# Side-chain preferences at a nanobody interface with a Bacillota cupin

The target is a cupin from Bacillota, possibly a single domain of the protein: MKFFRFSKDTGQSVERYESRSVIYSRIAQTFTPARIGFMYVEPEGIIGIHEAPTPQLFLVVQGEGWIRRQSNAKVVITTGEGVFFDKGELHESGSVLGMTCIIVQSDEFNSQIIVL

The starting binder is a nanobody (VHH) of 123 residues: QVQLVETGGGLVQAGGSLRLSCVASGGVSGILSMGWFRQAPGKERDFVAGIRWSDNSTYYQDSVKGRFTISRDNAKNTVYLQMNSLKPEDTAVYYCKASLATGGPLAGLEEVWGRGTLVTVSS

Computed backbone of the complex, before any changes:
Amino acid sequence: MKFFRFSKDTGQSVERYESRSVIYSRIAQTFTPARIGFMYVEPEGIIGIHEAPTPQLFLVVQGEGWIRRQSNAKVVITTGEGVFFDKGELHESGSVLGMTCIIVQSDEFNSQIIVL
Amino acid sequence: QVQLVETGGGLVQAGGSLRLSCVASGGVSGILSMGWFRQAPGKERDFVAGIRWSDNSTYYQDSVKGRFTISRDNAKNTVYLQMNSLKPEDTAVYYCKASLATGGPLAGLEEVWGRGTLVTVSS
């Protein structure tokens, strides 16, 4: 799995169309159909350990949570951070006080991800 | 190492109020959140209320919404649980919990529990 940032500090100012005070942070491009969903993790919520069914992006847009691979160590993930999972990667996630995530699944990505 | 000490438990009649306090001490940098759980005899610990350190957002179990209020004192690393309109079903040991990020980027999550304080609500 690969951790990355998409927070405002990773973005670039938008100058086209007479835009003002707008920053765009590029994450990825898909080459096959994508499925996109929101995941609302409530306080003490857990997404149980499983294999990623496709390559997927896990994007935290509100709150903070944790990601766990095959070990007992939980890694903190917060707003403006994401994880890329290859197909078949075992992972577990959760949040102490809740988080909102965007999930993007596609068979093929071309990502421009800033590694943490 | 972070340590949590709860105070404020006791015996109260139904309809009454109590205020719990939890003081965090030791290596308190990196706190992400603090909150309260409760455990009635023979039951699992249940989430009651929590407060996020970054923006002071508060969260409540549905059964306590409108009756309980969580708050914090930033200067003292202390959280409070004001419990109003208490019911016999609120009887439990109340535990303080803190979660912390340890280290820099890709920080580990650490969770710490207090010893608990008993709240008994009589009819």

Residues are numbered sequentially along each chain, without an antibody numbering scheme. All structures and binding outcomes here are predictions from modelled interfaces, and none has been measured.

## The site

The nanobody meets a mixed surface of strands and loops. Its CDR3 runs along target residues K74 to V76, with binder A107 and L109 making backbone hydrogen bonds and L106 resting on target F3 and V75. Nearby, binder F47 and Y59 cover target P43 and L97. Salt bridges join binder R52, K97 and E111 to target E64, E44 and K74, respectively.

Each round tests one substitution against the working design, the best sequence up to that point.

## CDR3 and the surroundings of target E64

Round 1 tests P105R and yields a far better predicted binder. The CDR3 proline has no consistent contact with the target, whereas arginine reaches target L116 and lies against it. The gain may come from this added packing or from freeing the backbone from the proline ring. P105R enters the working design.

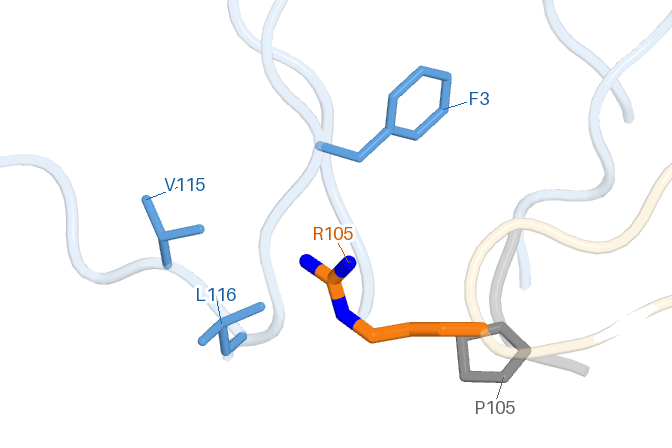
P105R beside target F3, V115 and L116, with the old side chain in gray, the new one in orange and target residues in blue. The close-ups each come from a single predicted structure, whose polar contacts are dashed; a bond that most other predictions lack is treated as absent in the text.

In round 2, L32R is made in CDR1, and predicted binding declines. Like leucine, the arginine touches target V76, and it adds a salt bridge to target E64. Binder R52, however, loses both its packing and its salt bridge with that glutamate. The arginines seem to compete for one partner, and the working design keeps L32.

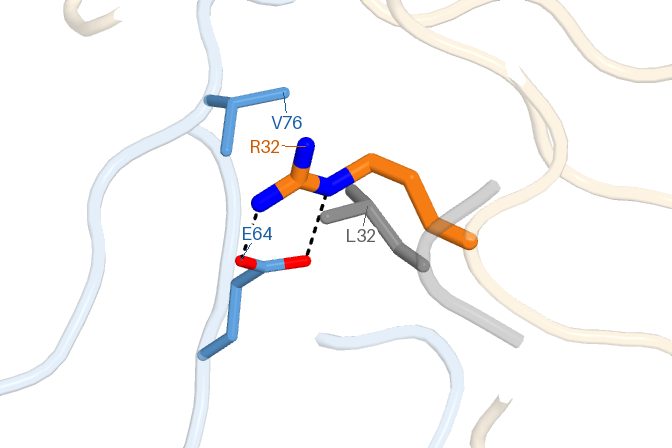
L32R with target E64 and V76.

The R52K variant of round 3 is predicted to engage the target far more weakly. In CDR2, R52 lies against target E64 and L97, pairs with the E64 carboxylate and hydrogen-bonds to the backbone of target G98. With lysine, no reliable binding pose emerges, and the substitution is dropped. Charge alone appears insufficient, perhaps because lysine lacks the broad guanidinium group that can serve several acceptors at once.

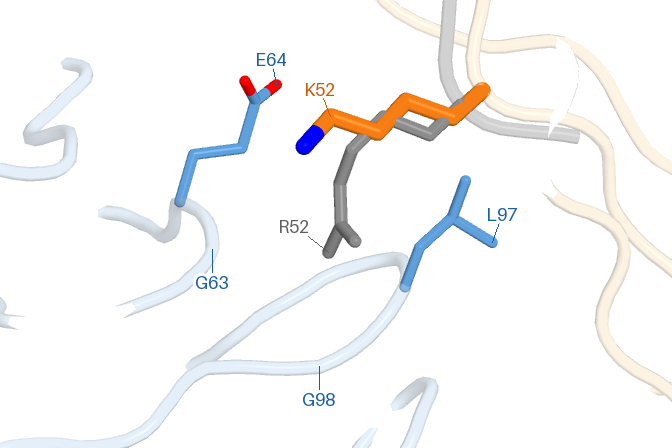
R52K with target G63, E64, L97 and G98.

G108R, in round 4, is a predicted gain for binding. The CDR3 glycine only grazes target K74 and V76, while arginine packs against target A73. No salt bridge appears, so the benefit plausibly comes from covering more surface or from restraining a flexible backbone. The working design now carries P105R and G108R.

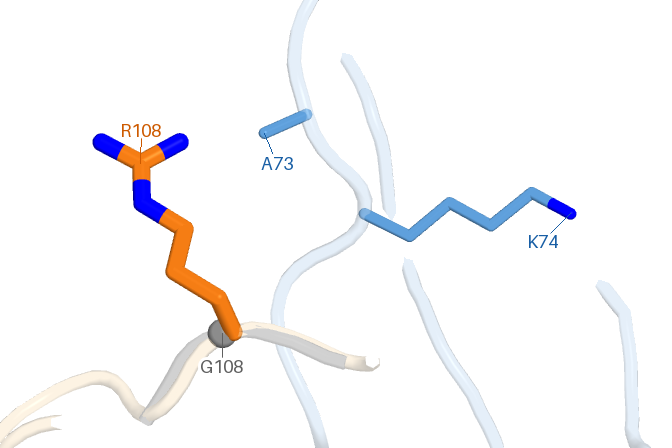
G108R with target A73 and K74.

With R52I, in round 5, the binder is predicted to hold the target far less tightly. Short, branched and nonpolar, isoleucine can supply neither the salt bridge to target E64 nor the hydrogen bond to target G98. As with lysine, the complex has no dependable pose, so arginine stays.

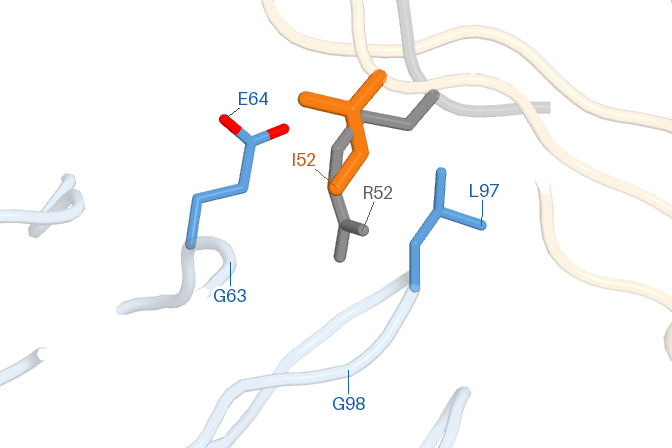
R52I with target G63, E64, L97 and G98.

## CDR2 at target P43 and L97

In round 6, the modelled grip of the Y59E variant neither tightens nor loosens appreciably. Glutamate rests on target P43 and L97, as the tyrosine does. Its methylene groups may provide enough nonpolar contact, which suggests that the ring is dispensable here. With nothing gained, Y59 remains.

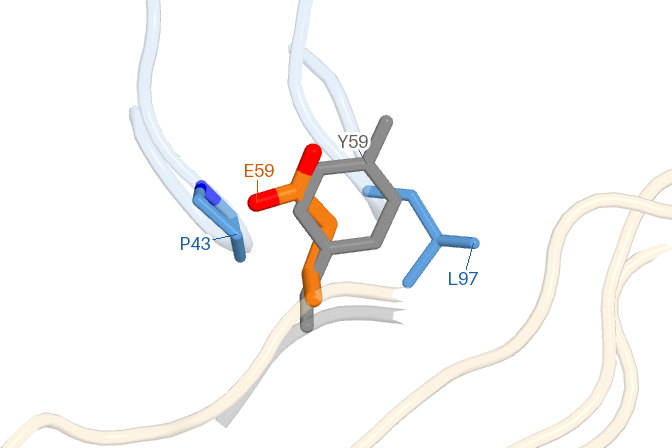
Y59E with target P43 and L97.

Round 7 brings G50M, and a far worse predicted binder. Glycine just brushes target L97, and methionine packs against it, but the pose shifts. Binder F47 leaves target P43 and L97, and binder L32 leaves target V76. Binder L109 picks up target V96, while binder R105 comes against the like-charged target R5. The space beside G50 appears too small for methionine, which is rejected.

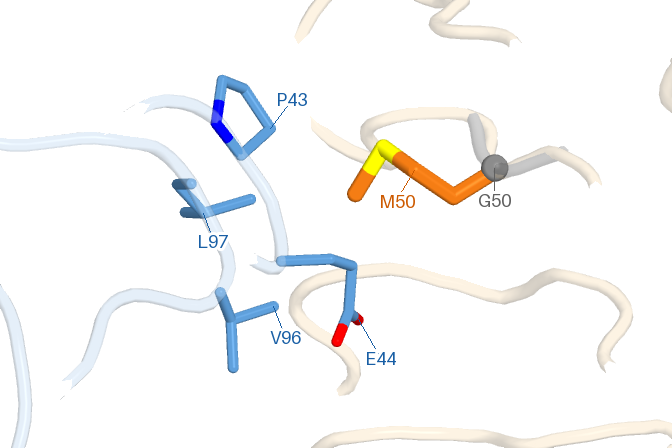
G50M with target P43, E44, V96 and L97, the old binder being superposed on the new pose.

## Target W66, the K74–V76 segment and V96

Round 8 changes CDR3 by L109G, and the predicted outcome is a steep decline. Leucine lies across target W66, K74 and V76 while its backbone hydrogen-bonds to that of K74. The glycine variant cannot be placed on the target with confidence and is discarded. Glycine could in principle make the same backbone bond, so the side chain probably holds this segment in position.

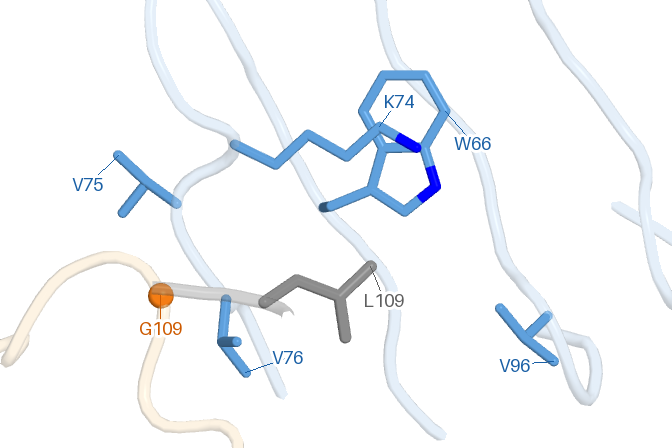
L109G with target W66, K74, V75, V76 and V96.

For the L109Q variant of round 9, predicted engagement with the target fades. Glutamine preserves the backbone bond and the contact with target W66, but gives up packing on target K74 and V76. Binder E111 also moves away from the like-charged target E44, without rescuing the result. A polar amide seems a poor match for this largely nonpolar patch, and leucine is retained.

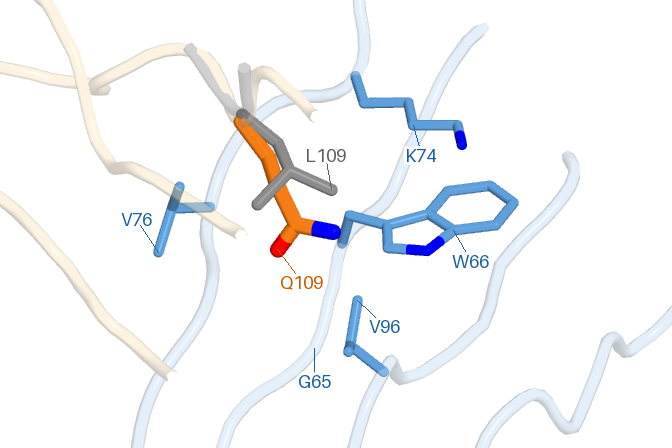
L109Q with target G65, W66, K74, V76 and V96.

S33D, in round 10, is predicted to be roughly neutral for binding. The CDR1 serine touches target L97; aspartate adds target V96 but places a negative charge near target E64. Elsewhere, binder S99 loses target V96, and binder E111 loses both its salt bridge to target K74 and its unfavorable proximity to target E44. These effects may cancel, and the substitution is not adopted.

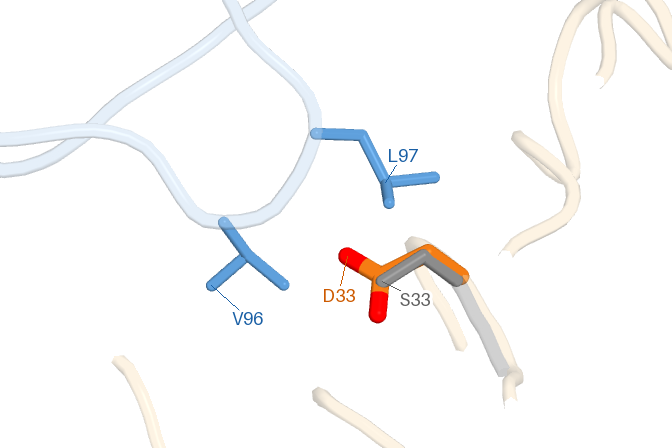
S33D with target V96 and L97.

With L109I, in round 11, the modelled binder attaches far less tightly. Isoleucine keeps the backbone bond and touches target W66 and V76, but no longer packs on target K74; binder E111 again withdraws from target E44. Branching close to the backbone may fit this patch badly, although the contacts do not explain why it fares worse than glutamine. Leucine stays, and hydrophobicity alone seems not to be enough.

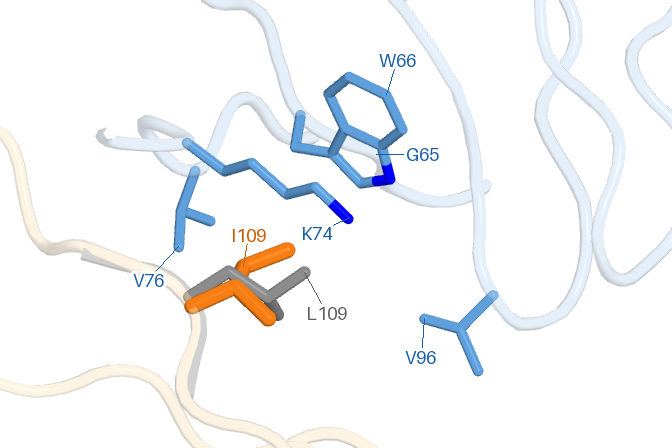
L109I with target G65, W66, K74, V76 and V96.

In round 12, the predicted grip of the S99A variant tightens. Serine and alanine at this CDR3 position both pack on target V96, so the contacts themselves do not account for the gain. One reasonable inference is that a methyl group suits the valine better than a hydroxyl, which is costly to bury without a partner. S99A joins the working design.

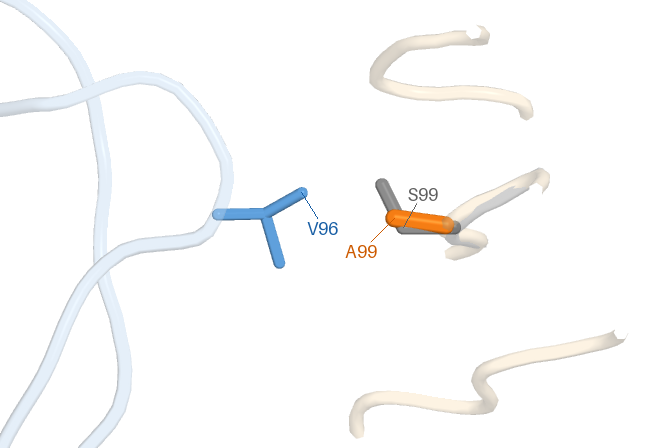
S99A with target V96.

Round 13 tests R108M, with essentially no change in predicted binding. Methionine exchanges the arginine's contact with target A73 for one with target V75. Since both long side chains do better than the original glycine appears to, positive charge is probably not what this position contributes. The working design keeps R108.

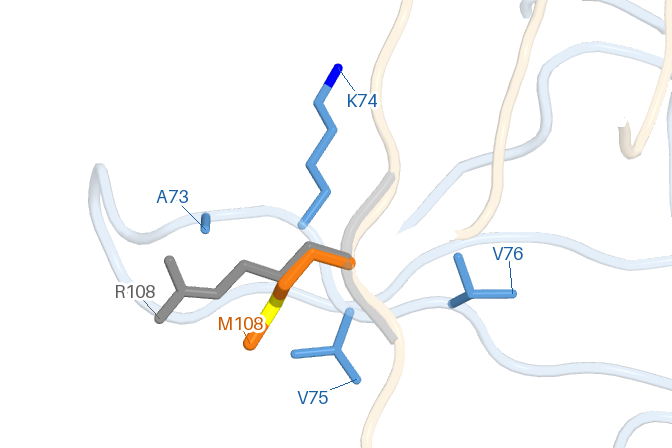
R108M with target A73, K74, V75 and V76.

## Charged contacts and the neighboring nonpolar surface

Round 14 introduces R52F, and predicted binding declines. The ring packs on target G63, E64 and L97, but the salt bridge and the hydrogen bonds to the backbone of target L97 and G98 are gone. Binder S33 now hydrogen-bonds to target E64, binder F37 and L109 gain target L97 and V96, respectively, and binder E111 leaves target E44. A flat side chain may partly mimic guanidinium packing, which would explain why phenylalanine holds a pose where lysine and isoleucine do not. Arginine, both flat and charged, is kept.

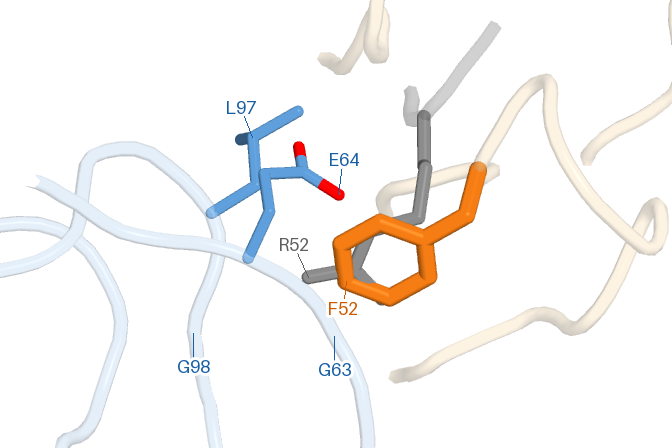
R52F with target G63, E64, L97 and G98.

The E111D variant of round 15 is expected to engage the target more weakly. The CDR3 glutamate forms a salt bridge with target K74 despite lying near target E44. Aspartate makes no persistent target contact, though binder F47 gains one with target E44. The shorter side chain presumably cannot reach the lysine, and E111 remains.

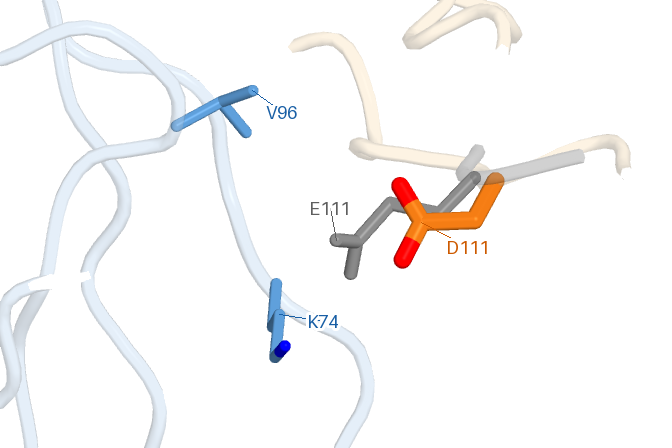
E111D with target K74 and V96.

L32W, in round 16, is a large predicted loss for binding. Tryptophan retains the leucine's contact with target V76 and spreads onto target E64 and T78. Meanwhile, binder F47 loses target L97, and binder R52 loses its hydrogen bond to target G98. As with L32R, a larger residue reaching E64 appears to disturb R52, so the substitution is set aside.

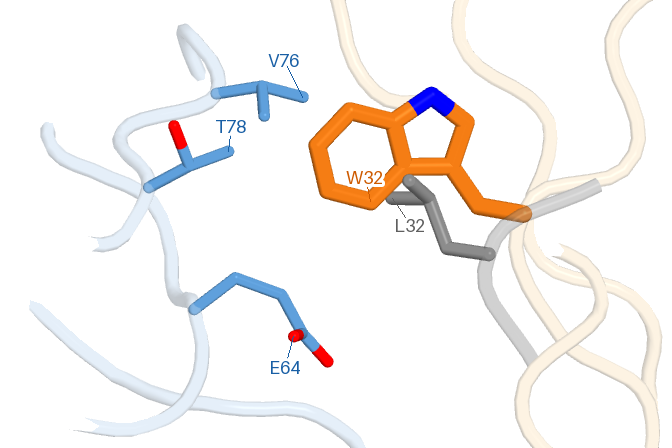
L32W with target E64, V76 and T78.

With S33W, in round 17, the binder is predicted to bind less tightly. Where serine touches only target L97, tryptophan also covers target E64 and V96. Binder F47 shifts from target P43 to E44, and that glutamate loses both its packing with binder F37 and its salt bridge with binder K97. The position tolerates a small aspartate, but the indole seems to displace the neighboring contacts, and serine is retained.

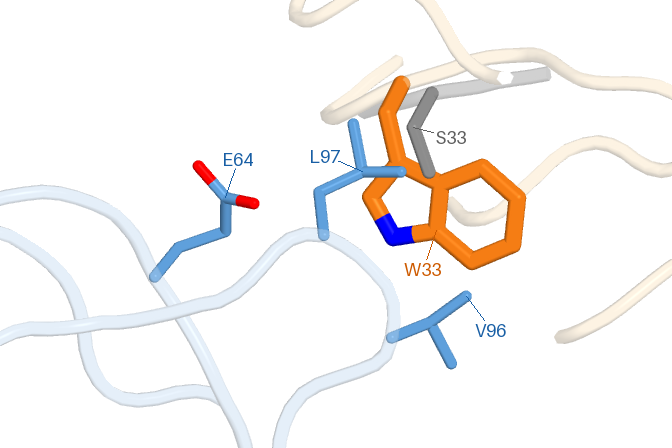
S33W with target E64, V96 and L97.

In round 18, the computed grip of the L109F variant stays about the same. Phenylalanine reproduces the leucine's packing on target W66, K74 and V76, keeps the backbone bond and adds target V96. Binder E111 loses its salt bridge to target K74, which may offset the extra contact. This is the one replacement at 109 that covers the whole patch, but it offers no advantage and is not carried forward.

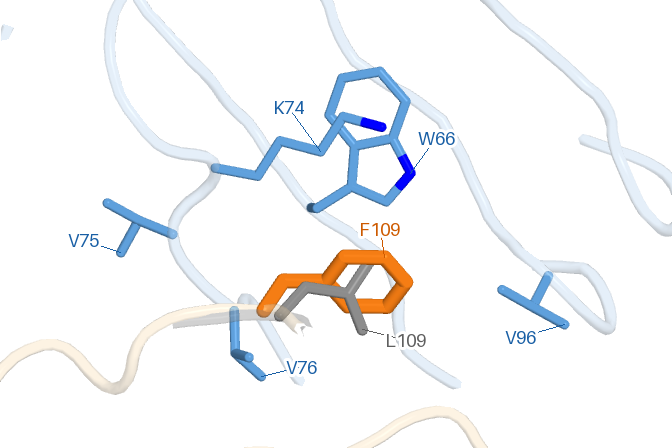
L109F with target W66, K74, V75, V76 and V96.

Round 19 tests G50W and gives a far worse predicted binder. Tryptophan packs on target V96 and L97, where glycine makes only a glancing contact with L97. Binder F47 again loses target P43 and L97, and binder R52 no longer packs on target E64. Like methionine, the added bulk seems to wedge the surfaces apart, so glycine stays.

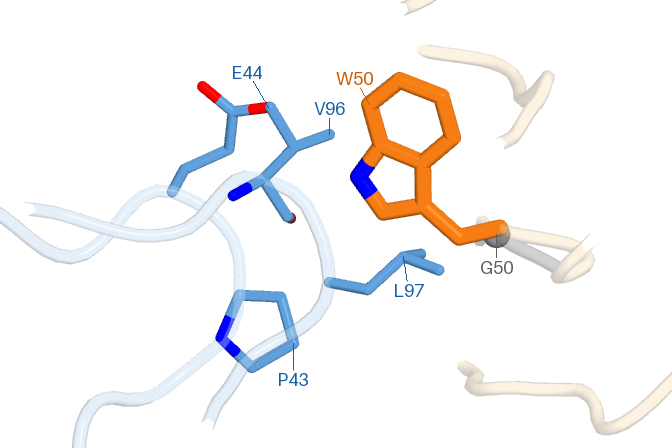
G50W with target P43, E44, V96 and L97.

## The complex as a whole

The best design carries S99A, P105R and G108R, and is predicted to bind far better than the starting nanobody: QVQLVETGGGLVQAGGSLRLSCVASGGVSGILSMGWFRQAPGKERDFVAGIRWSDNSTYYQDSVKGRFTISRDNAKNTVYLQMNSLKPEDTAVYYCKAALATGGRLARLEEVWGRGTLVTVSS

Its interface is modelled with confidence and preserves the starting salt bridges and CDR3 backbone bonds. Binder A101 also packs on target V76. The contact between binder R105 and target L116 is not evident in this model, so the reason for that substitution's benefit remains uncertain.

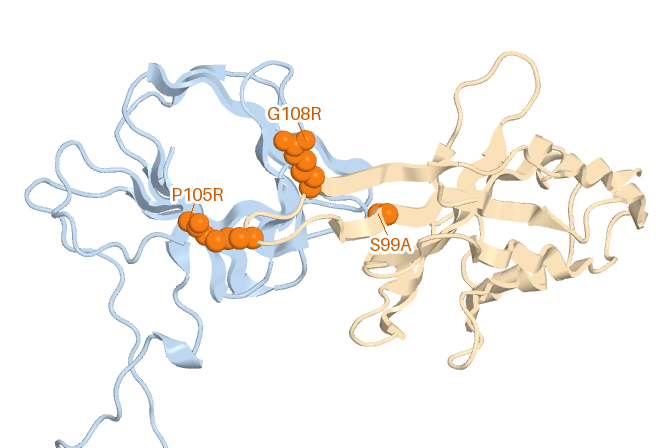
The final complex, with the target in pale blue, the binder in pale orange and the side chains that differ from the start as orange spheres.

The predictions favor an interface carried chiefly by binder positions 52 and 109. Position 52 calls for arginine, which combines packing, a salt bridge to target E64 and hydrogen bonds to the target backbone at L97 and G98. Position 109 calls for leucine or phenylalanine, spanning target W66, K74 and V76; glycine, glutamine and isoleucine all fall short.

Around these anchors, the models prefer alanine at binder position 99 against target V96, arginine over proline at 105, a long side chain at 108, and glutamate over aspartate at 111 to reach target K74. Position 59 accepts either tyrosine or glutamate. The main thing to avoid is added bulk at binder positions 32, 33 and 50, where leucine, a small residue and glycine are favored, respectively. Larger side chains there make new contacts of their own, but at the expense of established ones.